# Mutations at the interface between an antibody Fv and an ArsR-type protein

Target, an HTH ArsR-type domain-containing protein from Thermanaerothrix: MNENSAFTDPYDSLAALFRALSHPARLAILEVLREGEACVCHIETLLGLRQAYVSQQLMLLRQSRLVSMRRQGWNVFYYISDPRVFEVLDQARAMLPAPLPPLPRTPASQCTCPKCRIAPQMQ

Starting Fv: VH: EVQLVQSGAEVKKPGESLRISCKGSGYTLEFYILEWVRQMPGKGLEWMGDIDPEHSNTNYSPSFQGHVTISADKSISTAYLQWSSLKASDTAMYYCARDGDIDERAIAYWGQGTLVTVSS VL: DIVMTQTPLSLPVTPGEPASISCKSSQSLLSSSSGKNYLTWYLQKPGQSPQLLIYWASNRASGVPDRFSGSGSGTDFTLKISRVEAEDVGVYYCQNTNEIPFTFGQGTKLEIK

Predicted complex (target, then binder):
């Protein structure tokens, strides 16, 4: 019986979590969702990525249990399912030699996604 | 390989209850929308409704709202379509089906169908 | 509800010739959020379950021969078969997938004459 009891086997699940985080697009998507839920169209507009690519990354994040979705009719909204991920990411940011630039923001009045088309608050 | 296997044909009388099933394999049921489609004999396809199995969130066509119930048990990878009181007009083929990707909004995988016959 | 109207309802075709099926929706299927036309085409061969042909009005599903093509936007959509083969017989359906309920067209029965 070879390989059945490798001392590294217990770390497989932790390694899987870090593989899910080890991608620039997935990290950026998590930052978009830190502020609240968003549809795929909002995420693609903000990050300048194509919808099919964003959907693929969102599926990977859902399979890792970091992101979930809910529906309102046929509109799909993605959200963070385990906010402790940001404690990990914030500490990892602190290890970098320079801070990351902030993500761009799209004003709600310019976004056509279902979330942003709901009557915005008056400033 | 993604497969949807439906329960066998049913012969029922008006007023009886019925639950038919759709068992999925080759994928994780909770990550995909699952849909039900009716086809009356010699007629076209009719969308009945769908379910998000992760949250048990359902949508119904107005034509079927209140007449059928869609549900799922993700622990056994199975979705259900249920009537509390069948009508003769419920005689039809019923398909369960799975979307390919949520954002594509297209039915990519279809079950083999369950023929339901309701007659006096 | 969005009404989907297919024409023709019956389409006899000589093998090797082209075929064209029209689908019109009572409301636009172009999503302002995604820029996609949520119009889907299916083929139901005799005695079989439906199978996906085209999604987003013009994208062929995996395994669908390139003789099938979809076009159109908004409310007017077309499915074309460049050269009809015997295996193409069956009923073709368009479906609205932009708004619930996700209504189907009446179907177009393609037959070899």

The starting Fv lay across a helix and adjoining strands of the target. VH F31 packed against target M59, R62, Q63 and R65, while VH E30, E54 and D50 formed salt bridges with R65, R62 and R71, respectively. CDR-H3 reached V40, S55, V76 and Y78, and shared W74 with CDR-L3.

All structures and binding outcomes here came from computational prediction, and none was measured. Each trial mutated the template, meaning the best design up to that point. Binder residues carry VH or VL and are numbered sequentially along each chain; residues without a prefix belong to the target.

## CDR-H3 and its neighbors

In trial 1, VH R105T/VL F102Y was predicted to be highly unfavorable for binding. Both original side chains had packed against W74, and the variant could not be placed reliably on the target. Threonine lacks the long arm that arginine can lay along an indole ring, although the two mutations were not separated here.

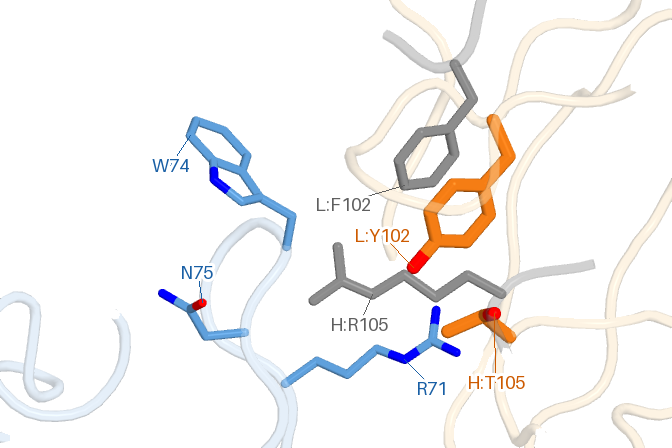
VL F102Y and VH R105T near target R71, W74 and N75, with old side chains gray, new ones orange and target residues blue. Dashes in these pictures mark polar contacts in a single prediction; the text counts only contacts that most of the models share.

Trial 2, VH I102L/R105E, greatly reduced predicted binding relative to the template. VH I102 had rested on V76 and VH R105 on W74; the variant's position was too uncertain to assign contacts. Leucine branches differently from isoleucine, and glutamate shortens the side chain and reverses its charge, so either could have disturbed the fit.

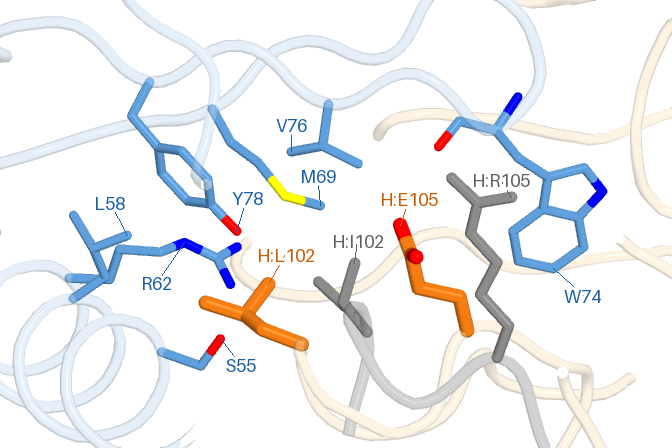
VH I102L and R105E with target residues including M69, W74 and V76.

With VH Y32V/D101E in trial 3, the modelled interaction suffered. VH Y32 had packed on M59, whereas valine made no lasting contact with the target. VH residue 101 only grazed S55 as either acid, so the lost aromatic packing against methionine was the likelier cause.

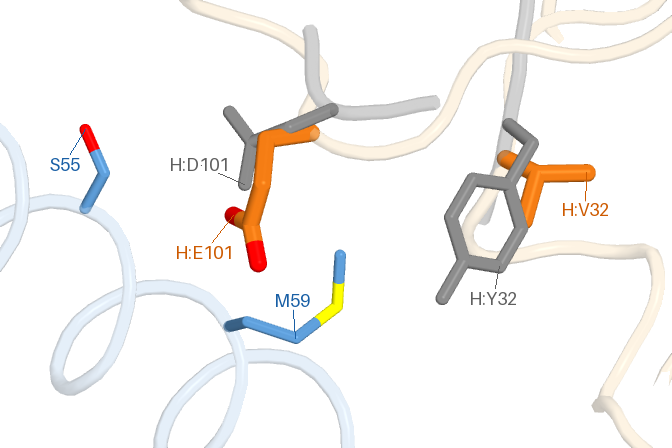
VH D101E and Y32V with target S55 and M59.

In trial 4, VH F31S/I102L was computed to be very unfavorable for binding. No dependable binding mode emerged. VH F31 had filled the space among M59, R62, Q63 and R65, which a small polar serine could hardly do. However, VH I102L again altered the residue facing V76 and may have contributed.

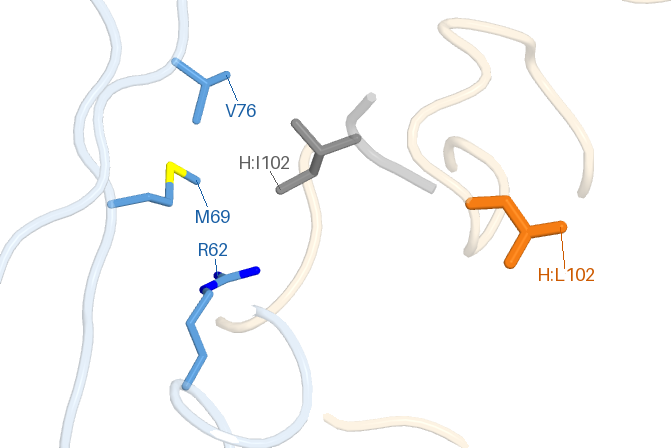
VH I102L near target R62, M69 and V76, with the variant laid onto the earlier design's pose.

## CDR-H2 and the strand bearing R71

Trial 5, VH I51S/E54F, sharply lowered predicted binding. VH E54 had paired with R62 and hydrogen bonded to S68, neither of which a phenyl ring can reproduce. VH I51 had only brushed R71, though serine might have loosened the loop's internal packing. The variant's placement was unreliable, leaving both explanations tentative.

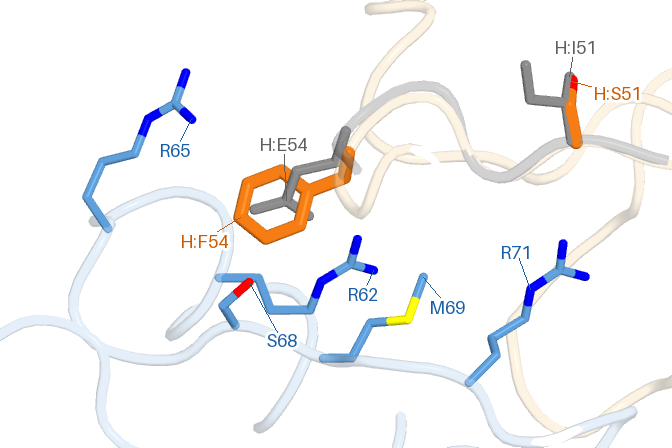
VH E54F and I51S near target R62, S68 and R71, with the variant laid onto the earlier design's pose.

With VH D50L/VL S34L in trial 6, the predicted interaction suffered badly. The model found no convincing arrangement of the complex. Leucine removed the carboxylate that VH D50 had offered R71, plausibly leaving that charge poorly compensated, while VL S34 had made only marginal contact with Q51.

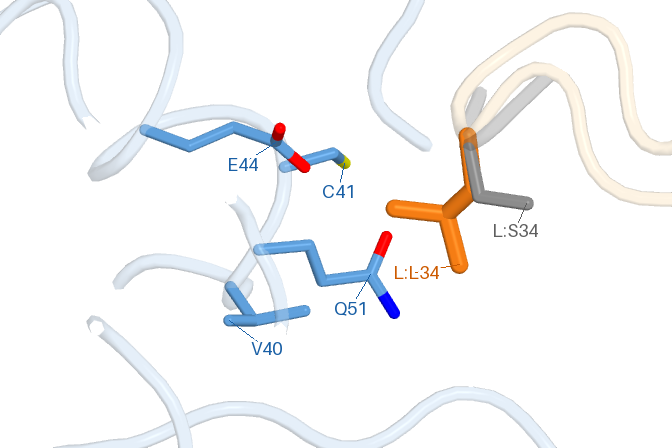
VL S34L near target V40, C41 and Q51, with the variant laid onto the earlier design's pose.

In trial 7, VH D50E/R105I was predicted to be strongly unfavorable for binding. Again the Fv could not be positioned with confidence. Glutamate kept the charge facing R71 but added length, and branched isoleucine lacked arginine's reach along W74. Either geometry could have been at fault.

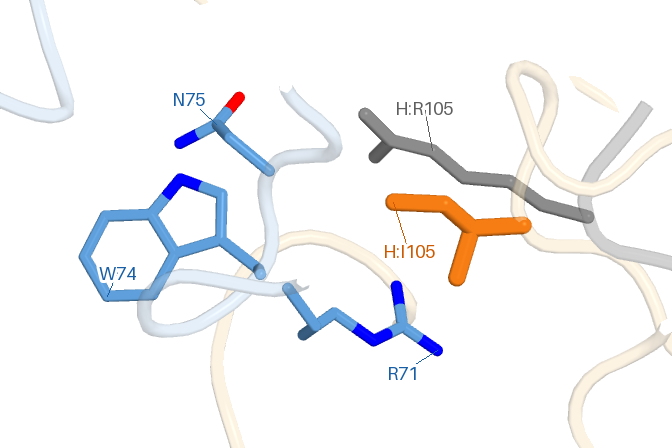
VH R105I with target R71, W74 and N75.

Trial 8, VH N57D/D99L, improved predicted binding and became the template. VH residue 57 kept its backbone hydrogen bond to R71, and its side-chain hydrogen bond became a salt bridge, adding charge complementarity with little change of shape. VH residue 99 had no stable target contact before or after, but an indirect contribution from the leucine could not be excluded.

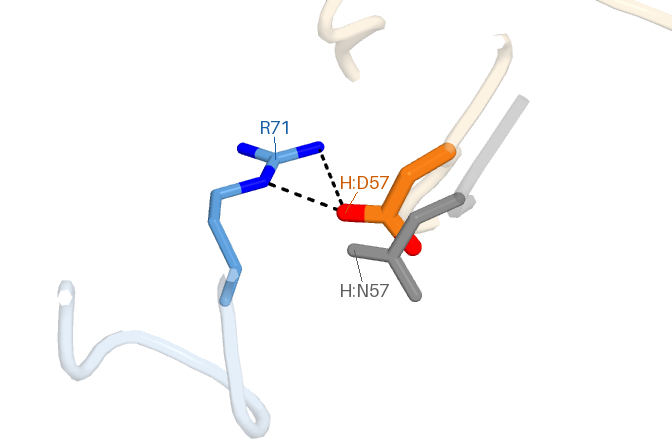
VH N57D with target R71.

With VH D52V/VL S32Y in trial 9, the computed interaction suffered. VH residue 52 shifted its packing from M69 to R71, VH I33 lost R71, and VH I102 picked up M69. VL residue 32 exchanged a backbone hydrogen bond to T112 for tyrosine packing on R117. The new nonpolar contacts apparently did not repay those lost.

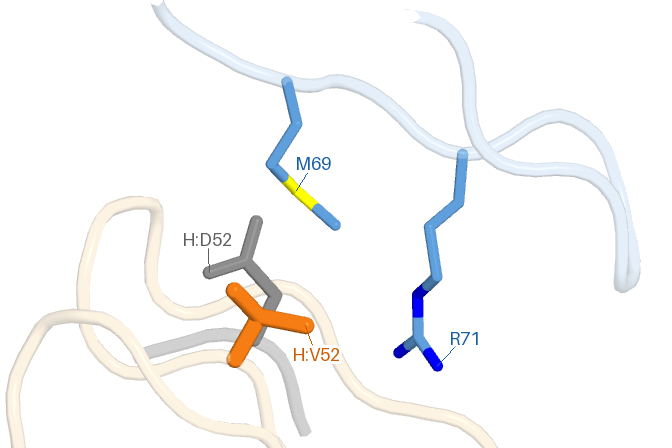
VH D52V with target M69 and R71.

## The patch around V40 and S55

In trial 10, VH D52I/D103N was about neutral for predicted binding, and the template was retained. VH I52 kept the aspartate's contact with M69 and added R71. VH N103 still packed on V40 and hydrogen bonded to S55 and Y78, but lost its packing on Y78 and its backbone bond to Q51. Smaller gains and losses occurred elsewhere. Charge at VH 103 thus seemed dispensable, unless the isoleucine masked a cost.

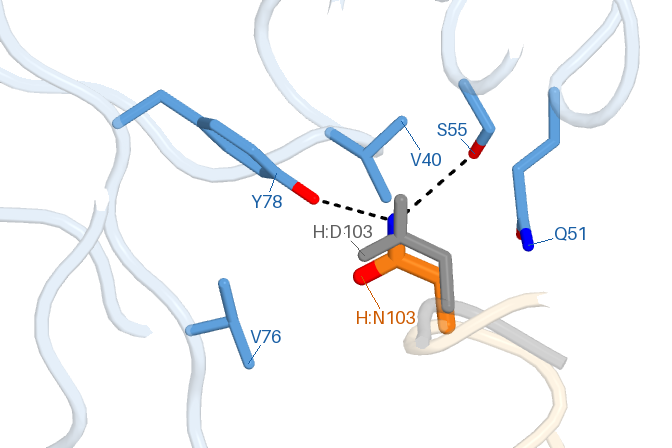
VH D103N with target V40, Q51, S55, V76 and Y78.

Trial 11, VH I33T/D103F, severely reduced predicted binding. No trustworthy pose was obtained. Phenylalanine put a bulky ring where VH D103 had hydrogen bonded to S55 and Y78, and threonine offered less nonpolar surface than VH I33 had presented to R71. Crowding at one site or poorer packing at the other could account for the result.

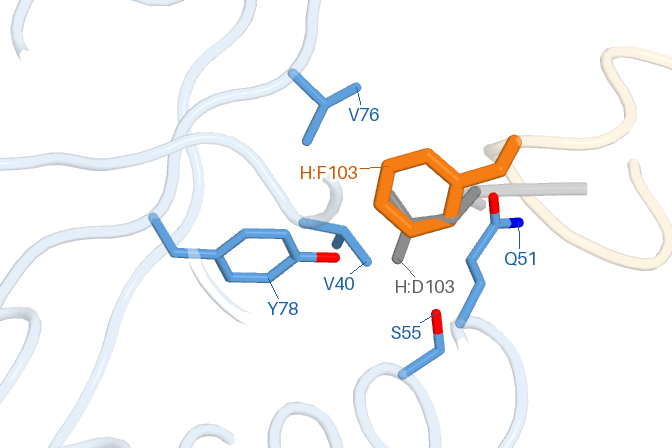
VH D103F with target V40, Q51, S55, V76 and Y78.

## The flanks at R65 and G73

With VH E30W/VL I100W in trial 12, the modelled interaction suffered. VH W30 gave up the salt bridge with R65 and found no regular partner in its place. VL residue 100, which packed on G73 in this template, moved onto W74 as tryptophan. The added aromatic contact seemingly did not offset the lost ion pair.

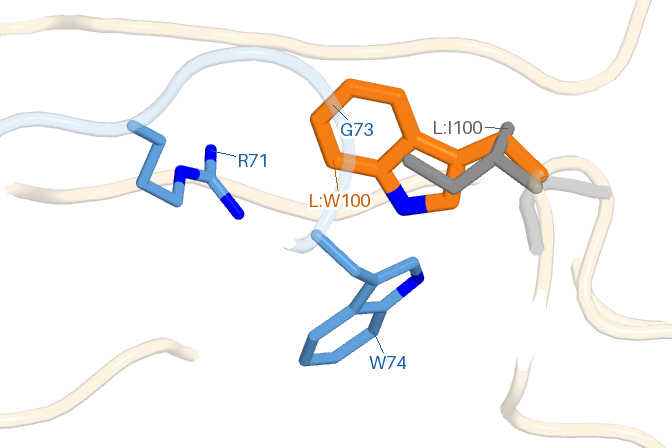
VL I100W with target R71, G73 and W74.

In trial 13, VH E30D/H55F was predicted to be unfavorable for binding. VH D30 preserved the salt bridge with R65, which VH E54 now also engaged. VH H55 had hydrogen bonded to S68 and the M69 backbone, whereas phenylalanine merely skimmed M69. VH E54 also lost S68, and VH D52 lost M69. This pointed to the missing polar ring atoms of histidine as the more probable cause.

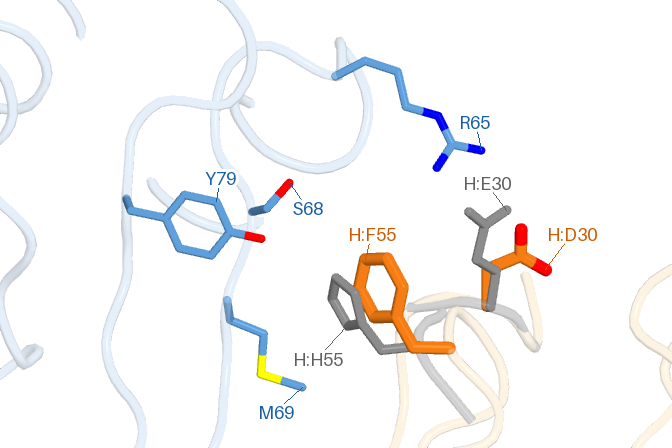
VH H55F and E30D with target R65, S68, M69 and Y79.

## Around R71, W74 and Q51

Trial 14, VH D57E/D103E, improved predicted binding and was carried forward as the template. VH E57 kept the salt bridge with R71, though not the backbone hydrogen bond. VH E103 packed on V40 and Q51, giving up the aspartate's hydrogen bonds. Meanwhile VH I33 and L99 came to pack on W74, and VH D101 hydrogen bonded to Q51, while VH D52 and H55 lost contacts with M69 and VL E99 left W74. The longer acids may have let the Fv settle differently around W74, but neither was tested alone.

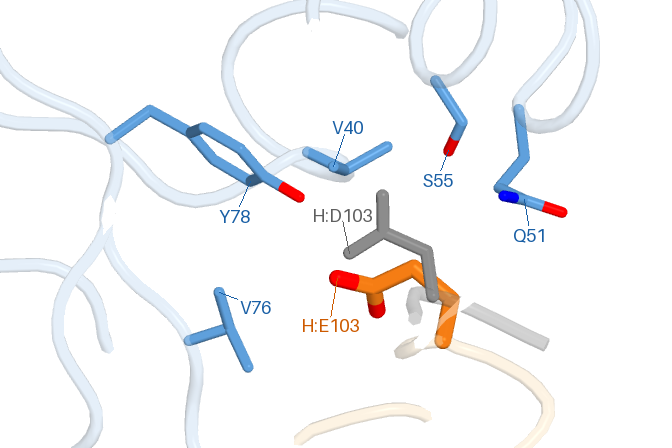
VH D103E with target V40, Q51, S55, V76 and Y78.

With VH I33L/VL F102Y in trial 15, the predicted interaction benefited, and this variant became the template. VH L33 stayed on R71 and traded W74 for M69. VL Y102 retained the phenylalanine's packing on W74, added G73, and hydrogen bonded to the W74 backbone, a bond that VH R105 lost. VH I102 left M69, while VH E35 and D50 gained hydrogen bonds to W74. The tyrosine hydroxyl plausibly suited this exposed backbone. VL F102Y had also been present in trial 1, suggesting that the decline there arose from VH R105T or from the different background.

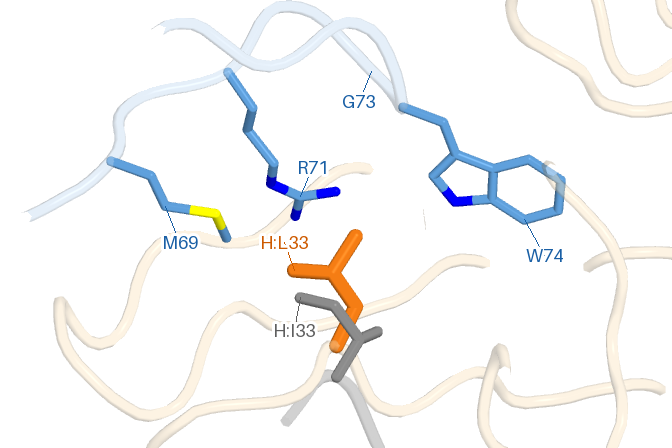
VH I33L with target M69, R71, G73 and W74.

In trial 16, VH E30D/D50Q was computed to be highly unfavorable for binding. VH D30 again held R65. VH Q50, however, lost the aspartate's salt bridge with R71 and hydrogen bond to W74, and packed on G73 instead. VH E57 also let go of R71. Although VH D52 took up a salt bridge with R71 and VH R105 regained the W74 backbone, the disruption around VH 50 appeared to dominate.

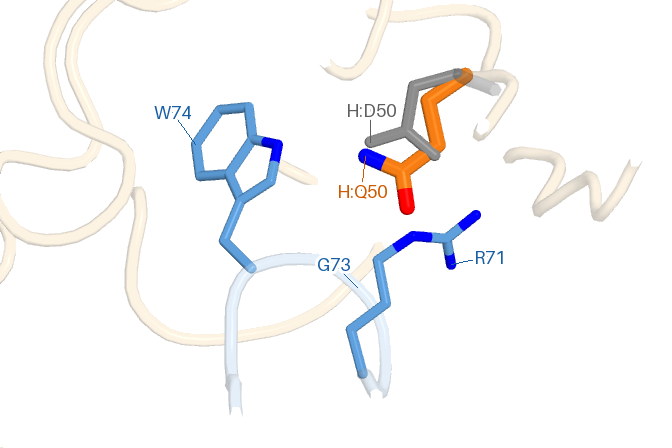
VH D50Q with target R71, G73 and W74.

## The resulting design

The best design came from trial 15 and carried VH I33L/N57E/D99L/D103E and VL F102Y. It was predicted to bind far better than the starting Fv, and its interface was modelled with confidence.

Final Fv: VH: EVQLVQSGAEVKKPGESLRISCKGSGYTLEFYLLEWVRQMPGKGLEWMGDIDPEHSETNYSPSFQGHVTISADKSISTAYLQWSSLKASDTAMYYCARLGDIEERAIAYWGQGTLVTVSS VL: DIVMTQTPLSLPVTPGEPASISCKSSQSLLSSSSGKNYLTWYLQKPGQSPQLLIYWASNRASGVPDRFSGSGSGTDFTLKISRVEAEDVGVYYCQNTNEIPYTFGQGTKLEIK

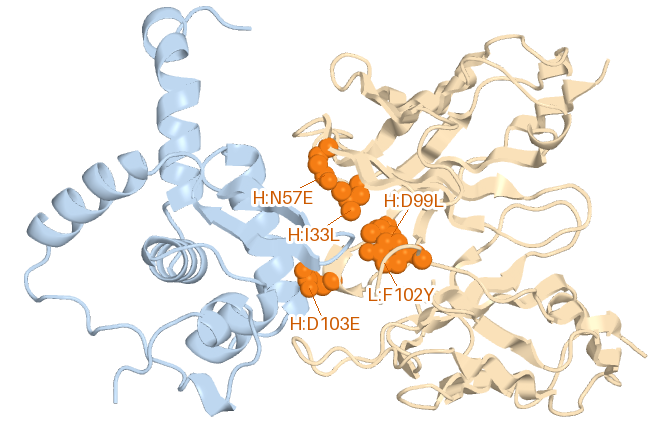
The whole final complex, with the target pale blue, the binder pale orange and side chains that differ from the start as orange spheres.

## What the target wants from a binder

The predictions favored acids facing the target's arginines: VH D50 and E57 at R71, VH E54 at R62, and VH E30 at R65. Aspartate appeared to suit VH 50 in both charge and length, since variants carrying leucine, glutamate or glutamine all fared much worse. VH 57 accommodated either acid.

Around W74, the favored arrangement combined packing from VH L99, I102 and R105 and VL Y102 with hydrogen bonds from VH E35, VH D50 and VL Y102. On the helix, it kept aromatic VH F31 and Y32 against M59. VH 33 favored a sizeable aliphatic residue by R71, VH 55 a hydrogen-bonding side chain by S68, and VH 103 a polar, nonaromatic one by V40.

The predictions argued against shortening VH R105, shrinking the CDR-H1 aromatics, replacing VH I102 with leucine, or putting aromatic hydrophobes at VH 30, 54, 55 or 103. Because mutations were always tested in pairs, these preferences for individual positions remain inferences.